Engineer: The target is a nuclear transport factor 2 family protein from Micromonospora.

Target sequence: MTTENKNIVQRALAGLIETGDVDTVAAFLSDDFLHHRSDSTTSTKVEWLAAVQAALGPTAGMQVEILHLLADTDHVVVHSRRRLPEAGPEIVVVDVLRIADGLISEVWEIIEPVAQAAANRAWWEPDQQSKTETRVRW

Starting minibinder: GLSEKEIEEAYEKAYKIFEKIMKKNAKKFGKVAEKQLKDPVGAKALFDFLEQLFGLILQSVLAEAEAKKQ

This is the structural model for those sequences.
């Protein structure tokens, strides 16, 4: 089950990256598929596939390195690093995918641009002089 | 931080990188654009993606420029 779920996700990701044809990844998604982004926006299957299709042309040749692939009974986590070969941006991505009935039914995607990593450090570093200024909504 | 001139130079550099990516992938982009511009959902997705791609490139260029001032 966990091995099968990992295989489903790996095939979906490979289809997306290698073929440039959104129809191949669409076959792995349930009809009620939802995609969540960090800014609380959600996309339906139709909306998400349109977004993926828009990206496939300009990102052709994107290099994907899977750093971790983890699964439990009904979720898979893919931790990856992605970069464009033409001096394009580099991002770190975490995808949490829910598997139902052998299909991907839901994804929560976190994208961190490498260029923003230093700005994000302040959330967790102790002894920041401005930490009292961030207690606005307790 | 970066001066106004340095920020302008960063935008110019980001635009050159964006242009290079688009030229490299021009045929695939043309096929995508043809599909996406058939309806409003696809059109919105296309324009949103291009804005996001440029933004990511710009963030990378600005970060490099700030690091070089160290």
């Amino acid at each position: 089950m966990t091995t099968e779920n990992k295989n489903i996700v790996q095939r979906a990701l490979a289809g997306l990256i290698e073929t440039g044809d959104v129809d191949t990844v669409a076959a792995f998604l349930s009809d009620d598929f939802l995609h969540h982004r960090s800014d609380s926006t959600t996309s339906t299957k139709v909306e998400w596939l349109a977004a993926v299709q828009a990206a496939l042309g300009p990102t052709a040749g994107m290099q994907v390195e899977i750093l971790h692939l983890l699964a439990d009974t009904d979720h898979v986590v893919v931790h990856s690093r992605r970069r464009l070969p033409e001096a394009g941006p580099e991002i770190v991505v975490v995808d949490v995918l829910r598997i139902a009935d052998g299909l991907i039914s839901e994804v929560w995607e976190i994208i961190e641009p490498v260029a923003q990593a230093a700005a994000n450090r302040a959330w967790w570093e102790p002894d920041q002089q401005s930490k009292t200024e961030t207690r606005v909504r307790w | 931080g970066l001066s106004e001139k340095e920020i302008e130079e960063a935008y110019e550099k980001a635009y050159k990188i964006f242009e290079k990516i688009m030229k490299k992938n021009a045929k695939k982009f043309g096929k995508v654009a043809e599909k996406q511009l058939k309806d409003p959902v696809g059109a919105k997705a296309l324009f949103d993606f291009l804005e996001q791609l440029f933004g990511l490139i710009l963030q990378s260029v600005l970060a490099e420029a700030e690091a070089k001032k160290q």

Analyst: Every structure and binding outcome here comes from computation, and none from measurement.

Engineer: Q59Y replaces a glutamine on the binder's second helix that only grazes the target's Pro113, Ala115 and Gln116. Is this variant predicted to bind less well than the starting design?

Analyst: No, comparable binding is predicted, so the start remains the incumbent. The tyrosine rests against Ala115 and Gln116, but binder Ala63 loses its contact with Ala115. The gain and loss may cancel.

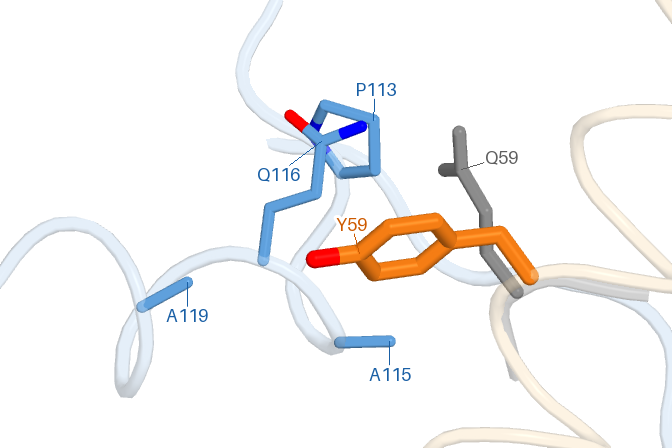
Q59Y beside target Pro113, Ala115, Gln116 and Ala119, with the old side chain gray, the new one orange and target residues blue. Dashes in these pictures mark polar contacts in a single prediction; a bond that most other predictions lack is treated as absent in the text.

Engineer: On the first helix, binder Gln36 hydrogen-bonds to the backbone of target Ala50 and lies against Gln53 and Ala54. Does Q36E enhance predicted affinity?

Analyst: No, predicted affinity is greatly diminished. No reliable bound arrangement emerges, so the reason is a guess: glutamate cannot donate a hydrogen bond as the amide can, and its charge may be costly to bury.

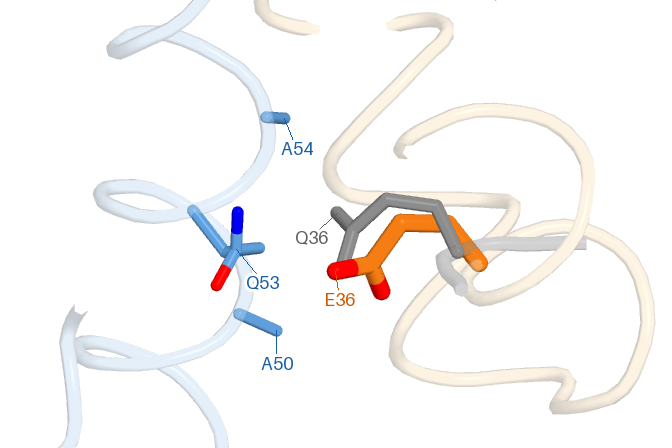
Q36E beside target Ala50, Gln53 and Ala54.

Engineer: Binder Ser60, on the second helix, just brushes target Ala115. Is S60Q an upgrade or a downgrade?

Analyst: A predicted upgrade, and it becomes the incumbent. The glutamine hydrogen-bonds to the backbone of Ala87 and Gly88, in a target loop that serine is probably too short to reach. Binder Ile17, Ile21 and Lys35 also gain contacts with target Ala87, Leu84 and Gln53, respectively.

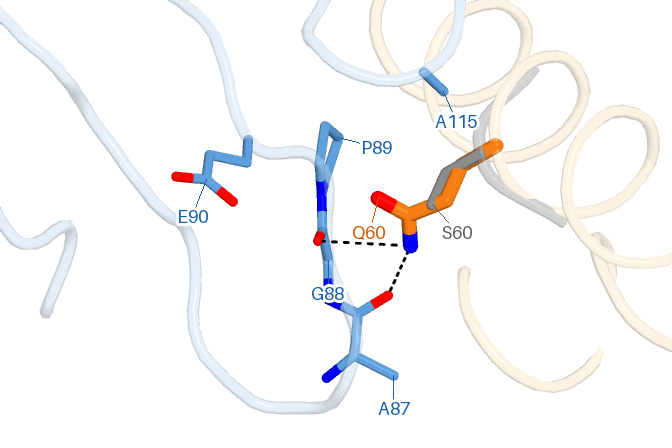
S60Q beside target Ala87, Gly88, Pro89, Glu90 and Ala115.

Engineer: Binder Leu53, on the same helix, sits against target Pro89. Is the L53H variant expected to bind less well than the incumbent?

Analyst: Yes, it is expected to bind far less well. The binder cannot be placed with confidence. A flat, polar imidazole is probably a poor substitute for leucine against the nonpolar proline ring.

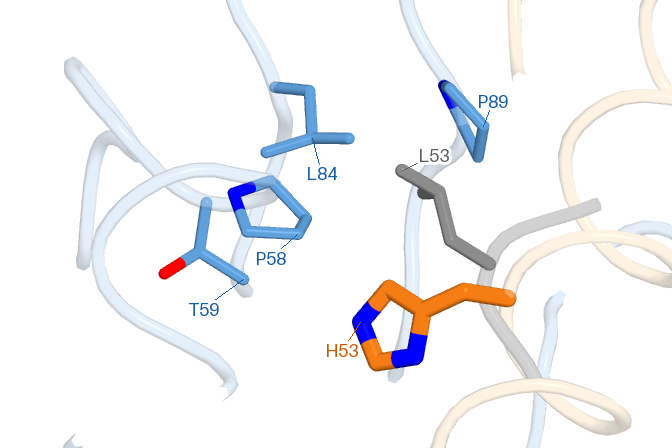
L53H beside target Pro58, Thr59, Leu84 and Pro89.

Engineer: Binder Ile21, on the first helix, touches target Leu84. Does I21W improve modelled affinity?

Analyst: No, modelled affinity falls sharply. There is no trustworthy complex to inspect, but tryptophan may be too bulky for the space that isoleucine fills.

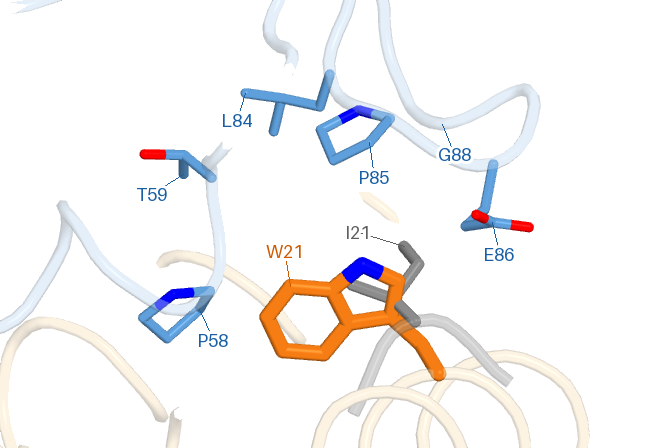
I21W beside target Pro58, Thr59, Leu84, Pro85, Glu86 and Gly88.

Engineer: Q36M replaces the binder glutamine that bonds to target Ala50 and leans on Gln53 and Ala54. Is that an upgrade or a downgrade?

Analyst: A predicted downgrade. Methionine touches all three residues but makes no hydrogen bond, and binder Lys35 loses contact with Gln53. Nonpolar contact alone apparently does not make up for the amide.

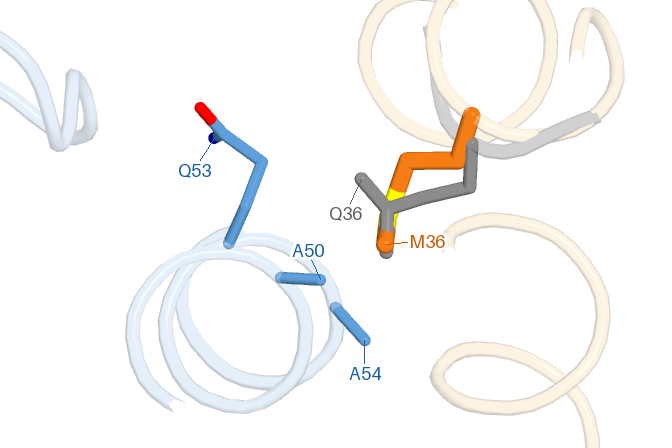
Q36M beside target Ala50, Gln53 and Ala54.

Engineer: Q36N shortens that same side chain, which meets target Ala50, Gln53 and Ala54, by one carbon. Is this variant expected to bind less tightly?

Analyst: No, it is expected to bind better, and Q36N joins S60Q in the incumbent. Asparagine keeps the Ala50 backbone bond and both neighboring contacts, and adds a hydrogen bond to Gln53. Elsewhere, binder Leu56 gains target Ile91, while binder Ile21 loses target Leu84. The shorter amide may fit more neatly against this target helix.

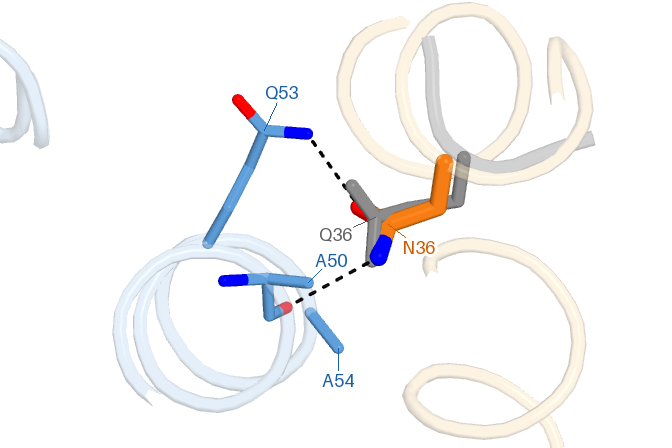
Q36N beside target Ala50, Gln53 and Ala54.

Engineer: Binder Gln60 bonds to the backbone of target Ala87 and Gly88. Does the Q60L variant show enhanced predicted affinity over the incumbent?

Analyst: No, it is predicted to be diminished. Leucine only skims the loop, and binder Ile17 and Leu53 lose their contacts with target Ala87 and Pro89. Taken with serine, this suggests that the position needs both reach and a polar tip.

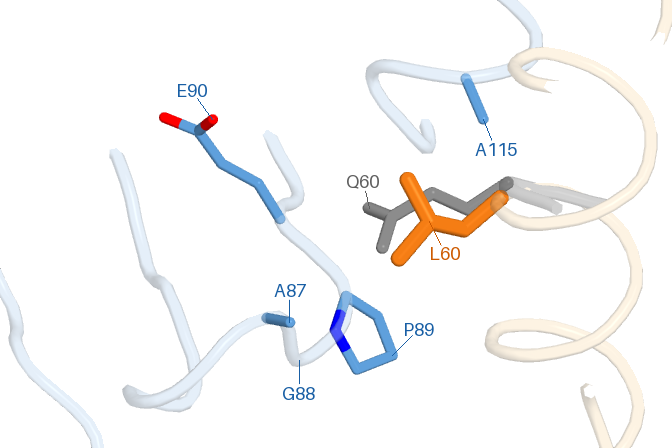
Q60L beside target Ala87, Gly88, Pro89, Glu90 and Ala115.

Engineer: Binder Leu46, on the second helix, rests on target Ala54. Is L46W a step up or down?

Analyst: A large step down in predicted binding. Tryptophan keeps Ala54 and also reaches target Pro58, so the contacts do not explain the loss. The big ring may be hard to accommodate.

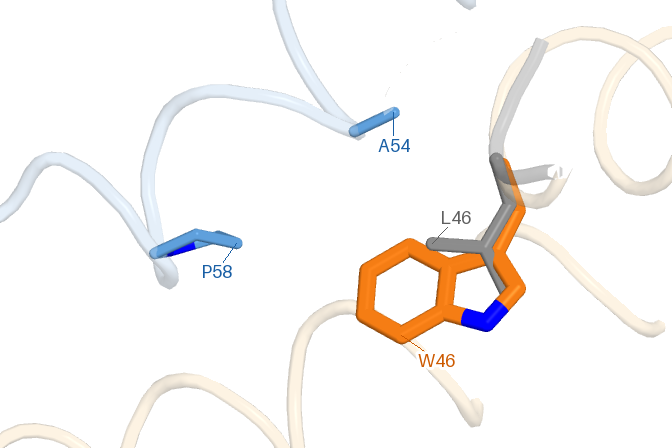
L46W beside target Ala54 and Pro58.

Engineer: L46A instead trims the leucine that touches target Ala54. Is this variant expected to bind less well?

Analyst: Yes, it is expected to bind much less well. Alanine scarcely reaches Ala54. Despite some gains elsewhere, binder Val32 also loses Ala54, and binder Asn36 loses its bond to target Ala50. With both larger and smaller residues faring poorly, leucine's intermediate size seems to matter.

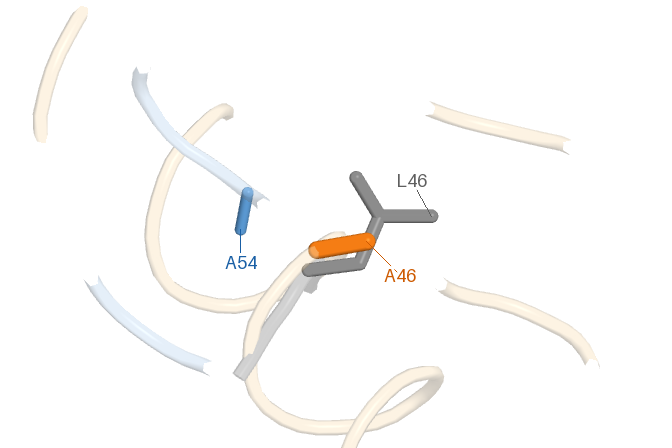
L46A beside target Ala54.

Engineer: Binder Ile17, on the first helix, contacts target Ala87. Does I17Q raise computed affinity?

Analyst: No, computed affinity drops steeply, and the binder's placement becomes uncertain. Polar glutamine may suit the alanine's methyl group poorly, or it may disturb packing between the binder's own helices.

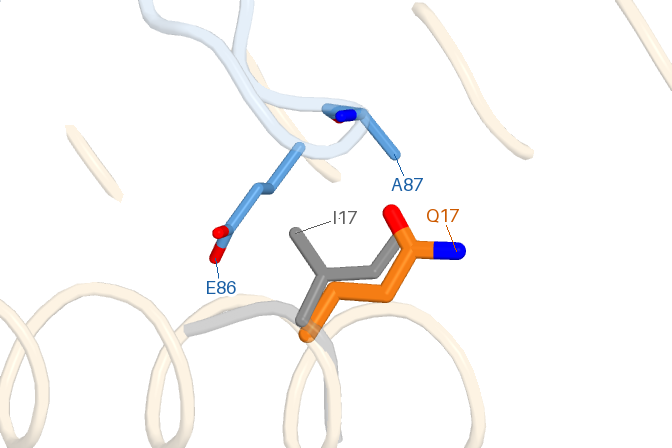
I17Q, laid onto the earlier design's pose, beside target Glu86 and Ala87.

Engineer: Binder Asn36 hydrogen-bonds to the target's Gln53 and Ala50 backbone, and touches Ala54. Is N36V an upgrade or a downgrade?

Analyst: A large predicted downgrade. Valine retains only a contact with Gln53, while binder Met22 and Asn25 stop packing against target Pro58. As with methionine, losing the amide probably hurts, and valine's branching may also suit the helix less well.

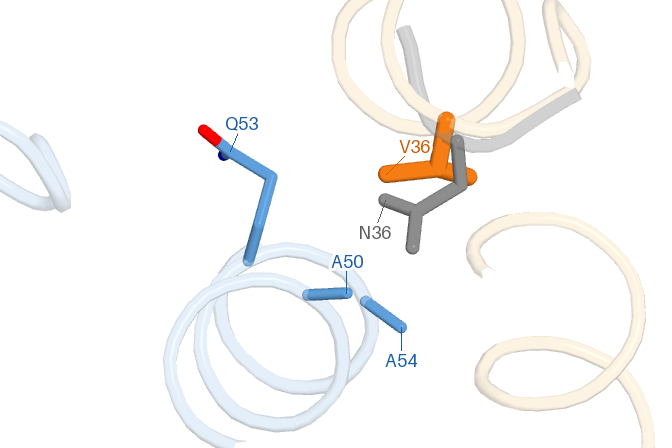
N36V beside target Ala50, Gln53 and Ala54.

Engineer: Binder Val32, on the first helix, nestles against target Ala54, Leu56 and Gly57. Is the V32T variant predicted to bind less well than the incumbent?

Analyst: No, it is predicted to bind better, and the incumbent now carries V32T too. Threonine still touches Ala54 and hydrogen-bonds to the backbone of target Gln53 and Gly57. Binder Asn25 gains a backbone bond to target Ala60, though binder Asn36 gives up its bond to Gln53. The likely benefit is a hydroxyl that engages exposed backbone with little change in side-chain shape.

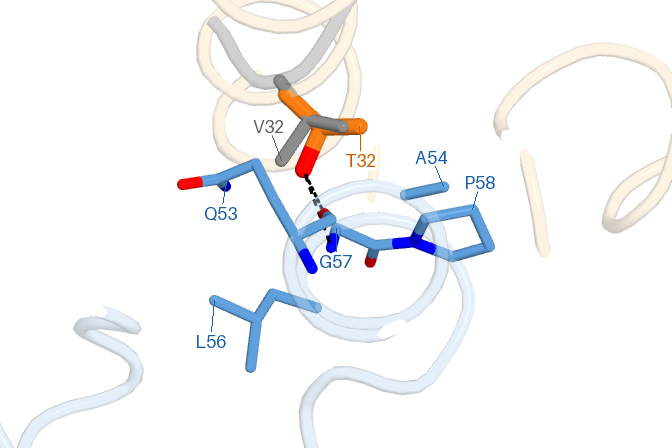
V32T beside target Gln53, Ala54, Leu56, Gly57 and Pro58.

Engineer: On the same helix, binder Asn25 bonds to the backbone of target Pro58 and Ala60. Does N25R enhance predicted affinity?

Analyst: No, predicted affinity is comparable, and the incumbent stays. Arginine keeps both bonds, reaches target Leu84 and forms a salt bridge with target Glu86. However, binder Lys20 loses its own bridge to Glu86, so the mutation may merely trade one charge pair for another.

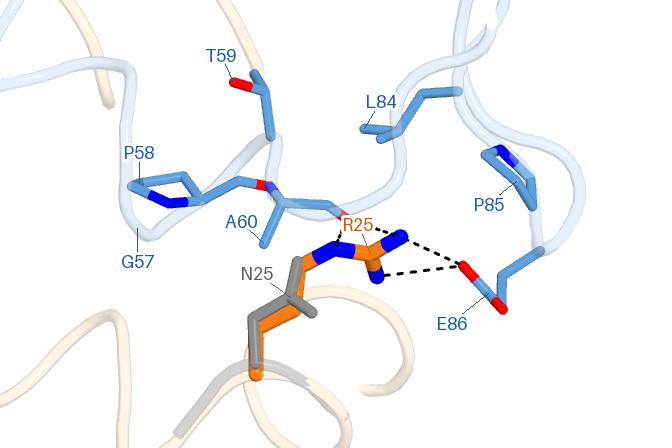
N25R beside target Gly57, Pro58, Thr59, Ala60, Leu84, Pro85 and Glu86.

Engineer: Binder Asn36 now bonds to the backbone of target Ala50 and Ala54, and lies against Gln53 and Ala54. Is N36H an upgrade or a downgrade?

Analyst: A large downgrade in the predictions. Histidine makes the same contacts, so those alone do not explain it. Binder Thr32, though, loses both backbone bonds, and binder Asn25 loses its bond to target Ala60. The larger ring may shift the helix enough to spoil its neighbors' geometry.

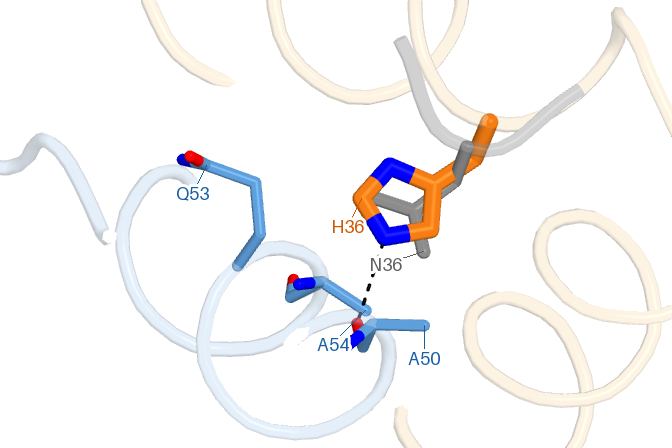
N36H beside target Ala50, Gln53 and Ala54.

Engineer: Binder Gln59 now rests against target Pro113 and Gln116, hydrogen-bonding to the latter. Is Q59T expected to weaken binding?

Analyst: No, comparable binding is expected, and the incumbent is unchanged. Threonine keeps only a contact with Gln116, without the hydrogen bond. Since tyrosine also makes little difference, this position probably contributes little.

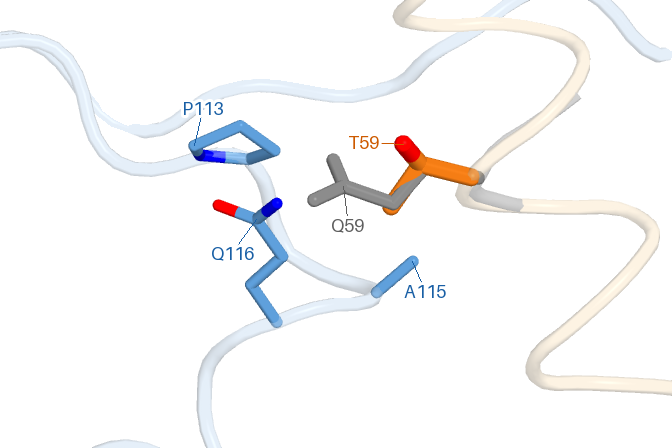
Q59T beside target Pro113, Ala115 and Gln116.

Engineer: Which design is best overall?

Analyst: The one carrying V32T, Q36N and S60Q. It is predicted to bind far better than the start, and its interface is modelled with confidence.

Final sequence: GLSEKEIEEAYEKAYKIFEKIMKKNAKKFGKTAEKNLKDPVGAKALFDFLEQLFGLILQQVLAEAEAKKQ

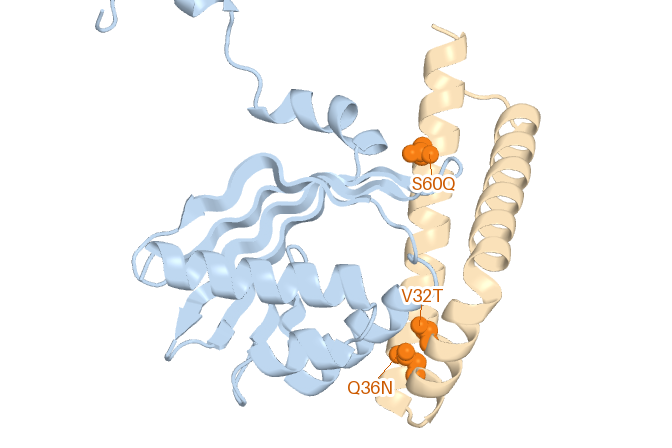
The final complex, with the target pale blue, the binder pale orange and the side chains changed by V32T, Q36N and S60Q as orange spheres.

Engineer: What does this target want from a binder?

Analyst: The predictions favor polar side chains sized to reach the target's backbone. On the binder, that means threonine at 32 for target Gln53 and Gly57, asparagine at 36 for target Ala50 and Ala54, and the longer glutamine at 60 for target Ala87 and Gly88.

They also favor medium-sized aliphatic residues: binder Ile17, Ile21, Leu46 and Leu53 against target Ala87, Leu84, Ala54 and Pro89, respectively. Binder Phe29, Phe49, Leu56 and Ile57 extend the modelled nonpolar surface, and binder Lys20 and Lys24 pair with target Glu86, although no variant tests these. Binder position 59 appears tolerant, and arginine at 25 offers no predicted advantage over asparagine.

The predictions argue against tryptophan at 21 or 46, alanine at 46, and polar replacements such as glutamine at 17 or histidine at 53. They likewise disfavor leucine at 60, and swapping the amide at 36 for an acid, a nonpolar side chain or a histidine ring.